Editing a minibinder against a Sunxiuqinia DjlA domain protein

The target is the co-chaperone DjlA N-terminal domain-containing protein from Sunxiuqinia.

Target sequence: MERRDYLIHQIQEMGAFLARLILRLKKEHQPAAQLKSVRVELEQELGQRLDDILFLEDQAFVAVLEEKLLSDDNMVQFASLLEQLGDVALDGETFFRQQIYYRKALVLLDFVEQKSQNYSMDRQQKMVDLRTKLNG

Starting binder sequence: MSKADKILSRILELAESGKTDTEEFRAALAELEKEFPKIYEGNSGLAEKAEAGNISAIRLVAELIRKYLRRQ

All structures and outcomes here are computed with a structural model, so they are plausible predictions that no measurement has checked.

Round 1 puts histidine in place of the binder's Lys38, on helix 3, and glutamine in place of Ser56, on helix 4. The starting design has no reliable placement on the target, so neither old residue has contacts to assign. Binding-wise, the variant is predicted to be impaired. Its placement is also uncertain, leaving the loss unexplained, and the starting design remains the baseline.

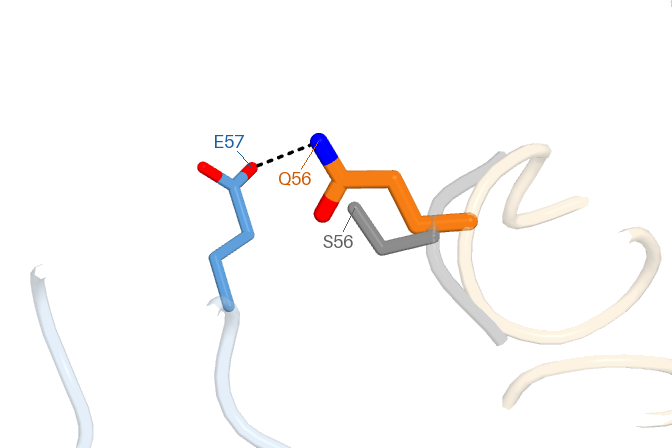
Glutamine in place of binder Ser56, with the old side chain gray, the new one orange and target Glu57 blue. In every panel, a dashed line is a polar contact in that particular model; some don't hold up in repeat predictions, and the text doesn't count them.

Round 2 tries valine in place of Ser56 and glycine in place of Tyr68, both on helix 4 and without defined partners. If you make these edits, predicted binding goes down. No dependable pose emerges. Glycine may destabilize the helix, but its effect cannot be separated from the valine's.

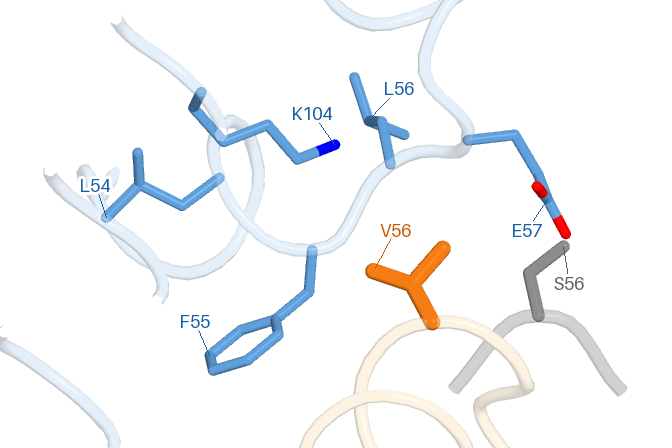
Valine in place of binder Ser56, shown with target Leu54, Phe55, Leu56, Glu57 and Lys104.

Round 3 stays on helix 4, with tryptophan in place of Ile65 and threonine in place of Lys67, whose contacts are likewise unknown. The computed verdict is reduced binding. The binder still does not settle on the target, so there are no contacts to explain why.

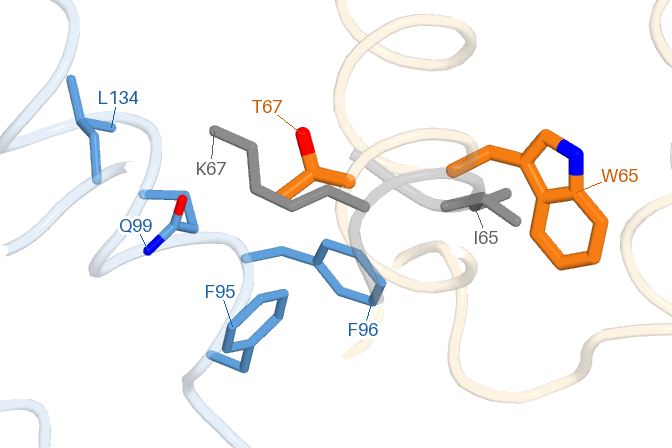
Threonine in place of binder Lys67 and tryptophan in place of Ile65, with target Phe95, Phe96, Gln99 and Leu134.

Round 4 puts valine in place of Ile39, a helix 3 residue with no assignable partner. Binding-wise, the variant is modelled as essentially unchanged. Val39 does rest against the target's Phe96, a reasonable pairing of nonpolar groups, but this brings no clear advantage and the edit is not kept.

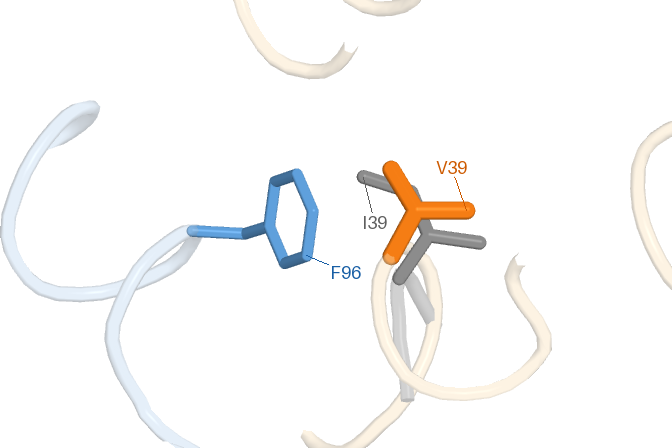
Valine in place of binder Ile39, with target Phe96.

Round 5 tests glutamine in place of Lys38, again with no trustworthy view of the lysine's contacts. If you make this edit, predicted binding stays about where it was. The pose remains unresolved, and the positive charge seems to matter little in this baseline.

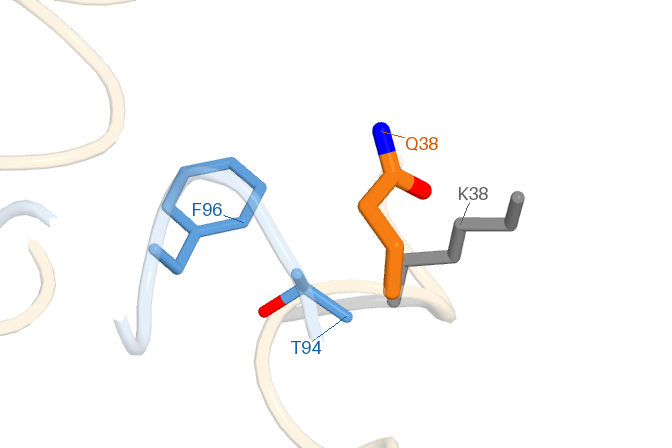
Glutamine in place of binder Lys38, with target Thr94 and Phe96.

Round 6 puts leucine in place of Asn43 on helix 3, another residue whose partners are undefined. The predicted verdict is greatly improved binding. The binder now takes a definite position, with Leu43 against the target's Phe96. Leucine probably suits that ring because it covers nonpolar surface without the cost of burying a polar amide. This design becomes the baseline.

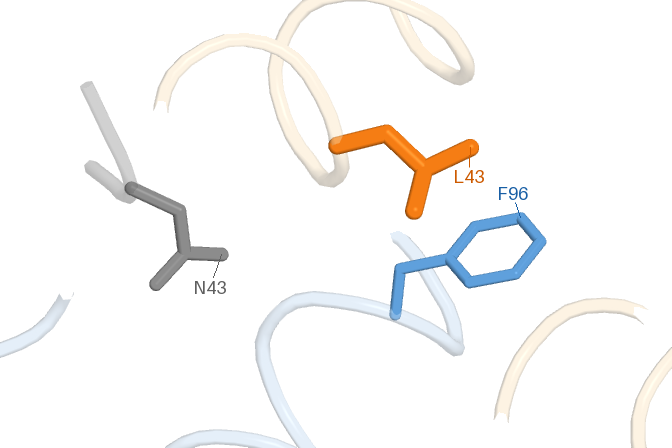
Leucine in place of binder Asn43, with target Phe96 and the old binder superposed on the new pose.

Round 7 combines arginine in place of Glu41 with threonine in place of Ser56. The old residues only graze the target, at Arg97 and Glu57 respectively. Binding-wise, the variant is predicted to be severely impaired. Thr56 lies against Glu57 and hydrogen bonds to it, while Arg41 just brushes Arg97. Turning a negative charge positive near a target arginine could be costly, although the pair does not isolate that effect. A new hydrogen bond is evidently no guarantee of progress.

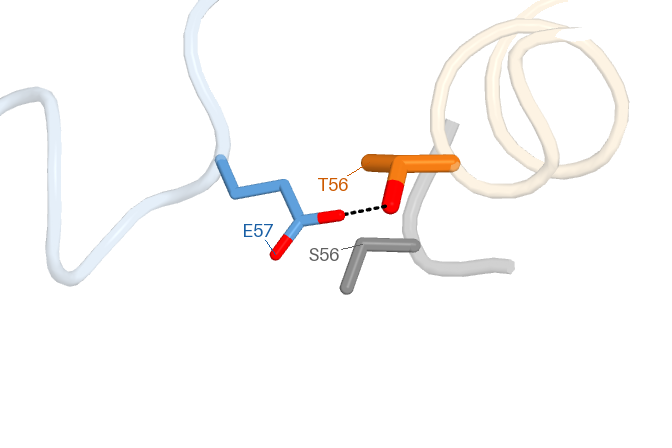
Threonine in place of binder Ser56, with target Glu57.

Round 8 tries aspartate in place of Lys38, which now lightly touches the target's Gly92 and Thr94. If you make this edit, modelled binding goes down. Asp38 sits close to the target's Glu93, so the likely cause is repulsion, with the short side chain holding one carboxylate near another.

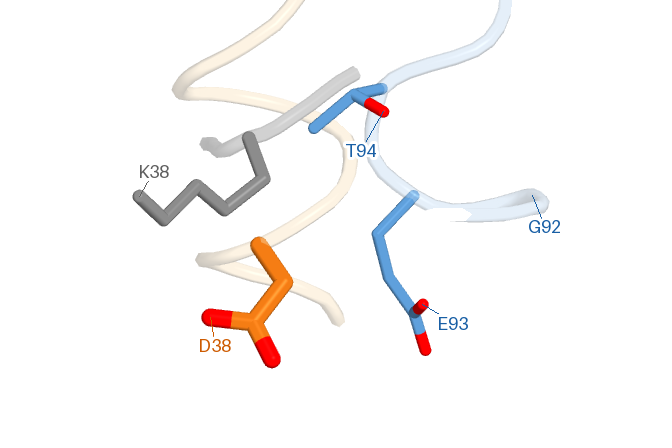
Aspartate in place of binder Lys38, with target Gly92, Glu93 and Thr94.

Round 9 puts tryptophan in place of both Leu8 and Gly45. Leu8, on helix 1, leans on the target's Phe96, and Gly45, on helix 3, skims the target's Phe55. The computed verdict is sharply reduced binding. The binder loses its defined placement altogether. There may be too little room for an indole at one or both sites.

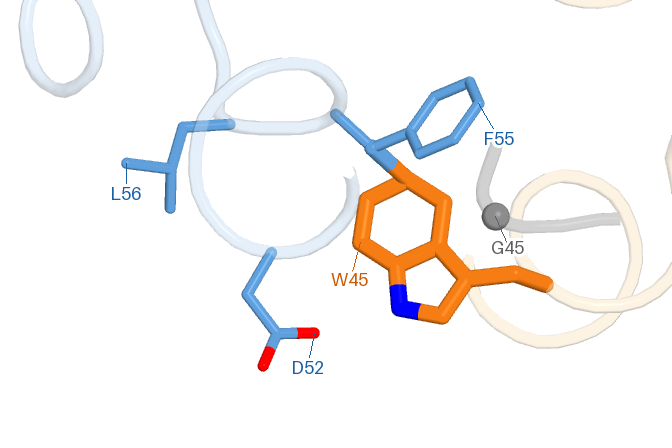
Tryptophan in place of binder Gly45, with target Asp52, Phe55 and Leu56.

Round 10 makes two edits on helix 3, alanine in place of Gly42 and isoleucine in place of Lys49. The glycine has glancing contacts with the target's Phe55, Thr94, Phe96, Arg97 and Ile100, and the lysine lies against Phe55. Binding-wise, this variant is expected to be impaired. Ala42 only grazes Phe96 and Arg97, Ile49 scarcely reaches Phe55, and the binder's Lys67 loses its hydrogen bond to the backbone of target Leu134. Lysine's long, flexible stem may cover the ring better than a branched side chain does, but either edit could be responsible.

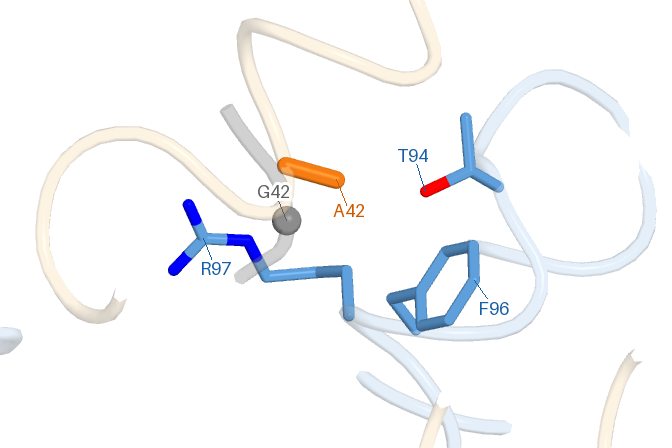
Alanine in place of binder Gly42, with target Thr94, Phe96 and Arg97.

Round 11 puts asparagine in place of Lys67, which contacts the target's Phe95 and hydrogen bonds to its Gln99 and Leu134 backbone. If you make this edit, predicted binding stays put. Asn67 retains only the bond to Gln99. Elsewhere, binder Arg71 takes over the Leu134 bond, binder Glu63 forms a salt bridge with target Arg103, and binder Ser56 settles against target Glu57. These gains plausibly offset the losses, and the baseline keeps its lysine.

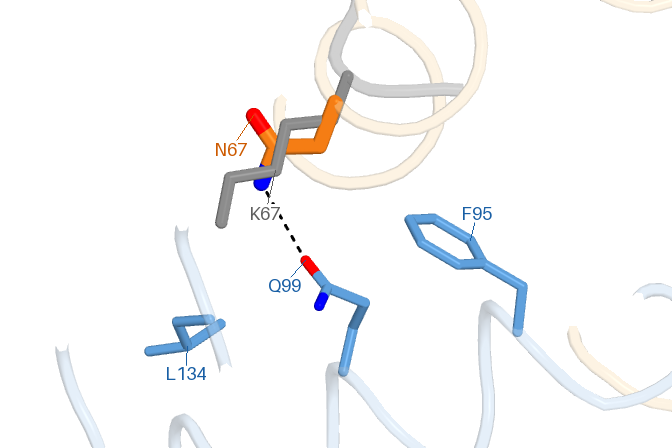
Asparagine in place of binder Lys67, with target Phe95, Gln99 and Leu134.

Round 12 brings methionine in place of Ile39 and tryptophan in place of Leu60. Ile39 sits against the target's Phe96, and Leu60, on helix 4, against its Arg103. The modelled verdict is improved binding, and both edits enter the baseline. Met39 keeps the Phe96 contact and adds target Glu93, through packing and a hydrogen bond between backbones. Trp60 spreads over the target's Ile100, Arg103 and Lys104, a sensible setting for an indole, since arginine and lysine offer aliphatic stems as well as charge. Both edits broaden the interface, and either or both may supply the gain.

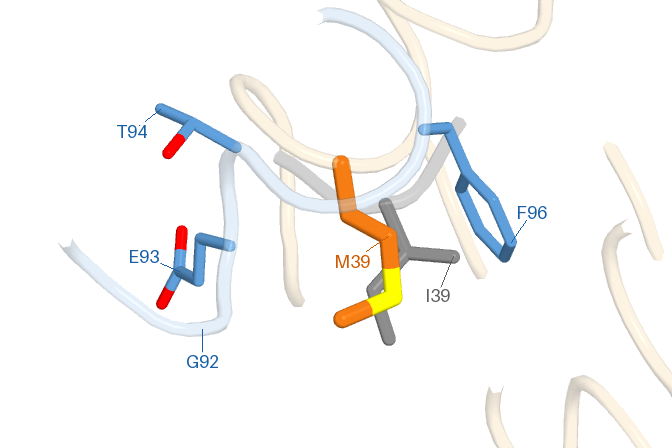
Methionine in place of binder Ile39, with target Gly92, Glu93, Thr94 and Phe96.

Round 13 tries leucine in place of Ile65, which contacts the target's Phe96. Binding-wise, the variant is predicted to be about the same, and it is not kept. Leu65 meets the same ring, suggesting that either isomer serves. Binder Ser56 gains a hydrogen bond to target Glu57 and binder Leu64 reaches target Ile100, while binder Lys49 loses its hydrogen bond to the backbone of target Phe55.

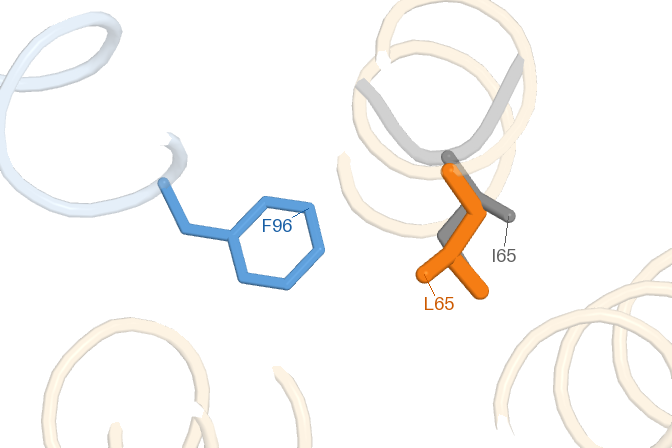
Leucine in place of binder Ile65, with target Phe96.

Round 14 pairs alanine in place of Gly42 with lysine in place of Ala52. Gly42 brushes the target's Phe55, Phe96, Arg97 and Ile100, while Ala52, further along helix 3, has no persistent contact. If you make these edits, computed binding hardly moves, and the baseline stands. Ala42 rests on Arg97, and Lys52 finds no steady partner. Binder Leu64 gains contact with Ile100, but Met39 loses its backbone bond to target Glu93, perhaps an even trade.

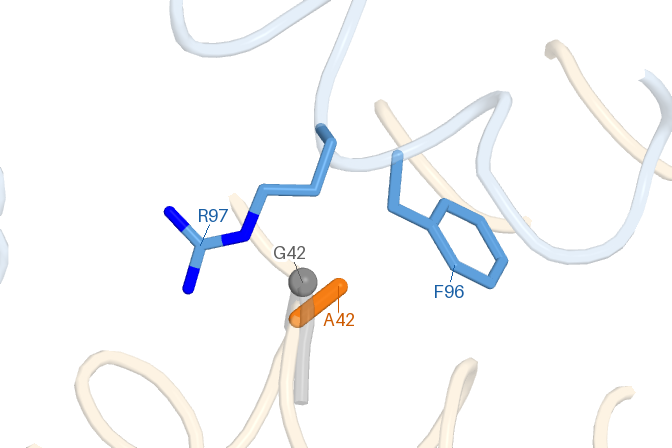
Alanine in place of binder Gly42, with target Phe96 and Arg97.

Round 15 puts histidine in place of Phe36 and glutamate in place of Lys38. Phe36, in a loop, grazes the target's Glu93, while Lys38 lies against that residue and forms a salt bridge with target Asp91. The predicted verdict is essentially unchanged binding, and neither edit is kept. His36 has no lasting contact, and Glu38 only skims target Thr94. Binder Met39 lets go of Glu93 and binder Glu41 loses a backbone hydrogen bond to target Arg97, while Leu64 gains target Ile100. These polar contacts seem to contribute little. Unlike the earlier aspartate, the glutamate shows no close approach to Glu93, which may be why it is tolerated.

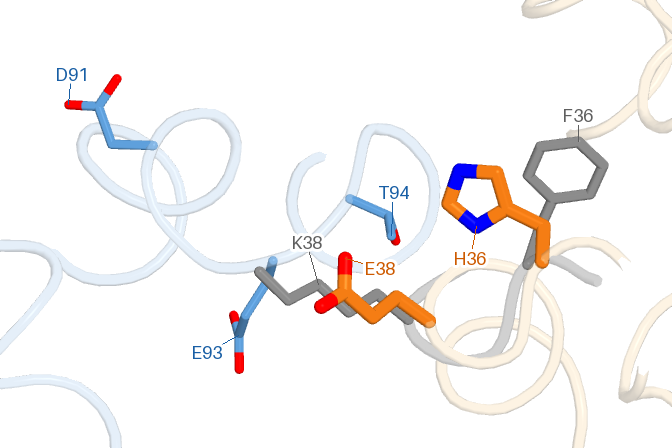
Glutamate in place of binder Lys38 and histidine in place of Phe36, with target Asp91, Glu93 and Thr94.

Round 16 combines alanine in place of Gly42 with leucine in place of Val61. The glycine has the same light contacts as in round 14, and Val61, on helix 4, makes no sustained contact with the target. Binding-wise, the variant is predicted to be improved, and it becomes the baseline. Ala42 again rests on target Arg97, while binder Trp60 gains target Phe55 and Leu64 gains target Ile100. Hydrogen bonds involving backbone atoms are lost at binder Met39, Glu41 and Lys49. Leu61 has no steady target partner, so it may act by adjusting how the helices sit. Since Ala42 brought no gain in its other pairings, Leu61 probably matters, but it is never tested alone.

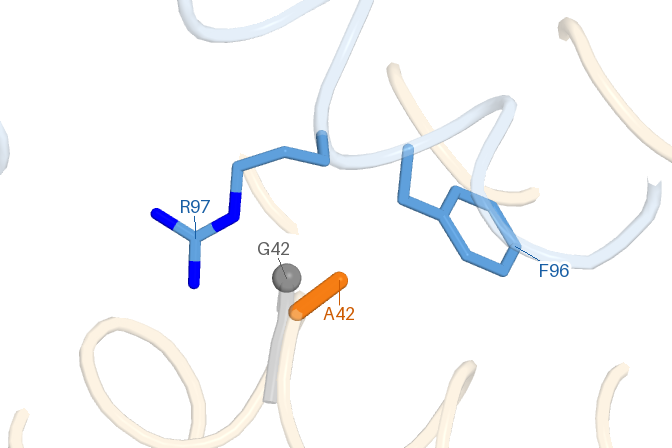
Alanine in place of binder Gly42, shown alongside target Phe96 and Arg97.

Round 17 tries tyrosine in place of Leu46, which sits on helix 3 against the target's Phe55. If you make this edit, expected binding goes down. Tyr46 contacts both Phe55 and target Ile100, but binder Trp60 loses its hold on both, and binder Lys49 exchanges its packing against Phe55 for a hydrogen bond to that residue's backbone. The larger ring appears to displace its neighbours.

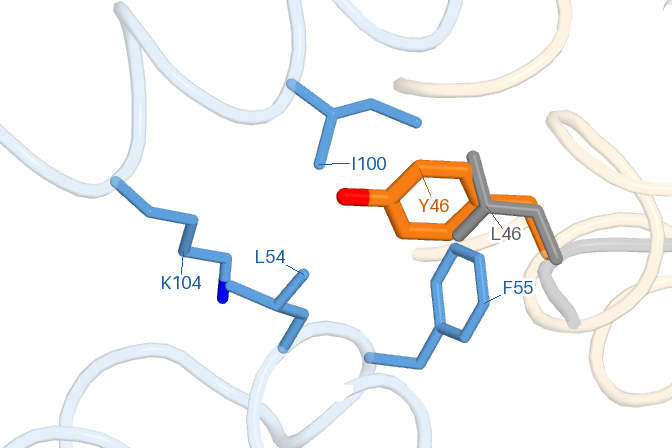
Tyrosine in place of binder Leu46, with target Leu54, Phe55, Ile100 and Lys104.

Round 18 puts isoleucine in place of Leu46, starting from the same contact with target Phe55. The computed verdict is roughly unchanged binding, so leucine stays. Ile46 also reaches target Phe55 and Ile100, and the only loss is binder Met39's packing against target Glu93. Being no larger than leucine, it probably fits without disturbing Trp60.

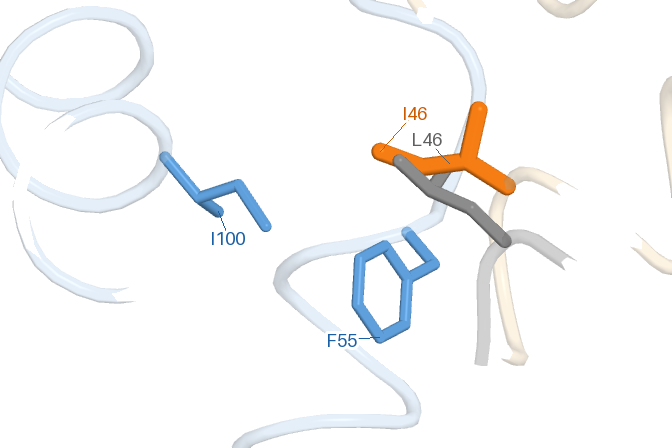
Isoleucine in place of binder Leu46, with target Phe55 and Ile100.

The best design overall is the baseline from round 16, carrying Met39, Ala42, Leu43, Trp60 and Leu61. It has a well-defined modelled interface and is predicted to bind far better than the starting design.

Final binder sequence: MSKADKILSRILELAESGKTDTEEFRAALAELEKEFPKMYEALSGLAEKAEAGNISAIRWLAELIRKYLRRQ

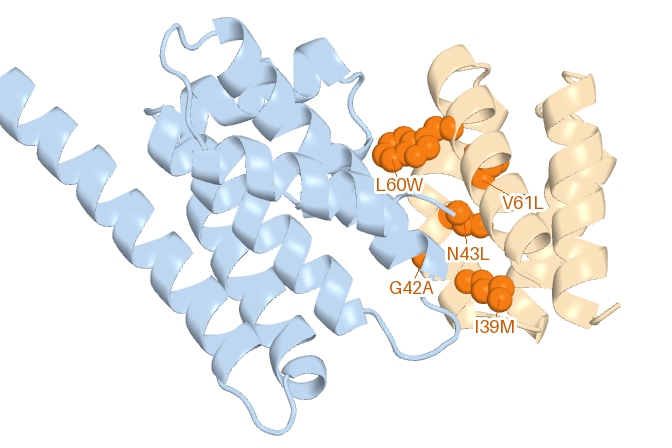
The whole final complex, with the target pale blue, the binder pale orange and the side chains that differ from the start as orange spheres.

The predictions favor a binder that covers the target's phenylalanines with well-fitted nonpolar side chains, mainly from helices 3 and 4. Target Phe96 is central, met by binder Leu8, Met39, Leu43, Leu64 and Tyr68, and leucine at position 43 gives the clearest gain from a single edit. Target Phe55 is best served by a medium aliphatic residue at binder position 46, alongside Lys49 and a broad aromatic at 60 that also spans target Ile100, Arg103 and Lys104. The favored design has Trp60 together with Met39, and a small Ala42 against target Arg97 together with Leu61, and the evidence supports these as pairs.

Around that core, binder Lys67, Tyr68 and Arg71 cover target Phe95. Lys67 also hydrogen bonds to target Gln99 and the Leu134 backbone, and binder Ser56 to target Glu57, though several polar contacts can be traded at little predicted cost. The predictions argue against aspartate at binder position 38 and tyrosine at 46. Less certainly, because the edits come in pairs, they also discourage tryptophans at 8 and 45, arginine at 41 with threonine at 56, and isoleucine at 49 with alanine at 42. Above all, they favor adding nonpolar contact while leaving the neighbours' packing intact.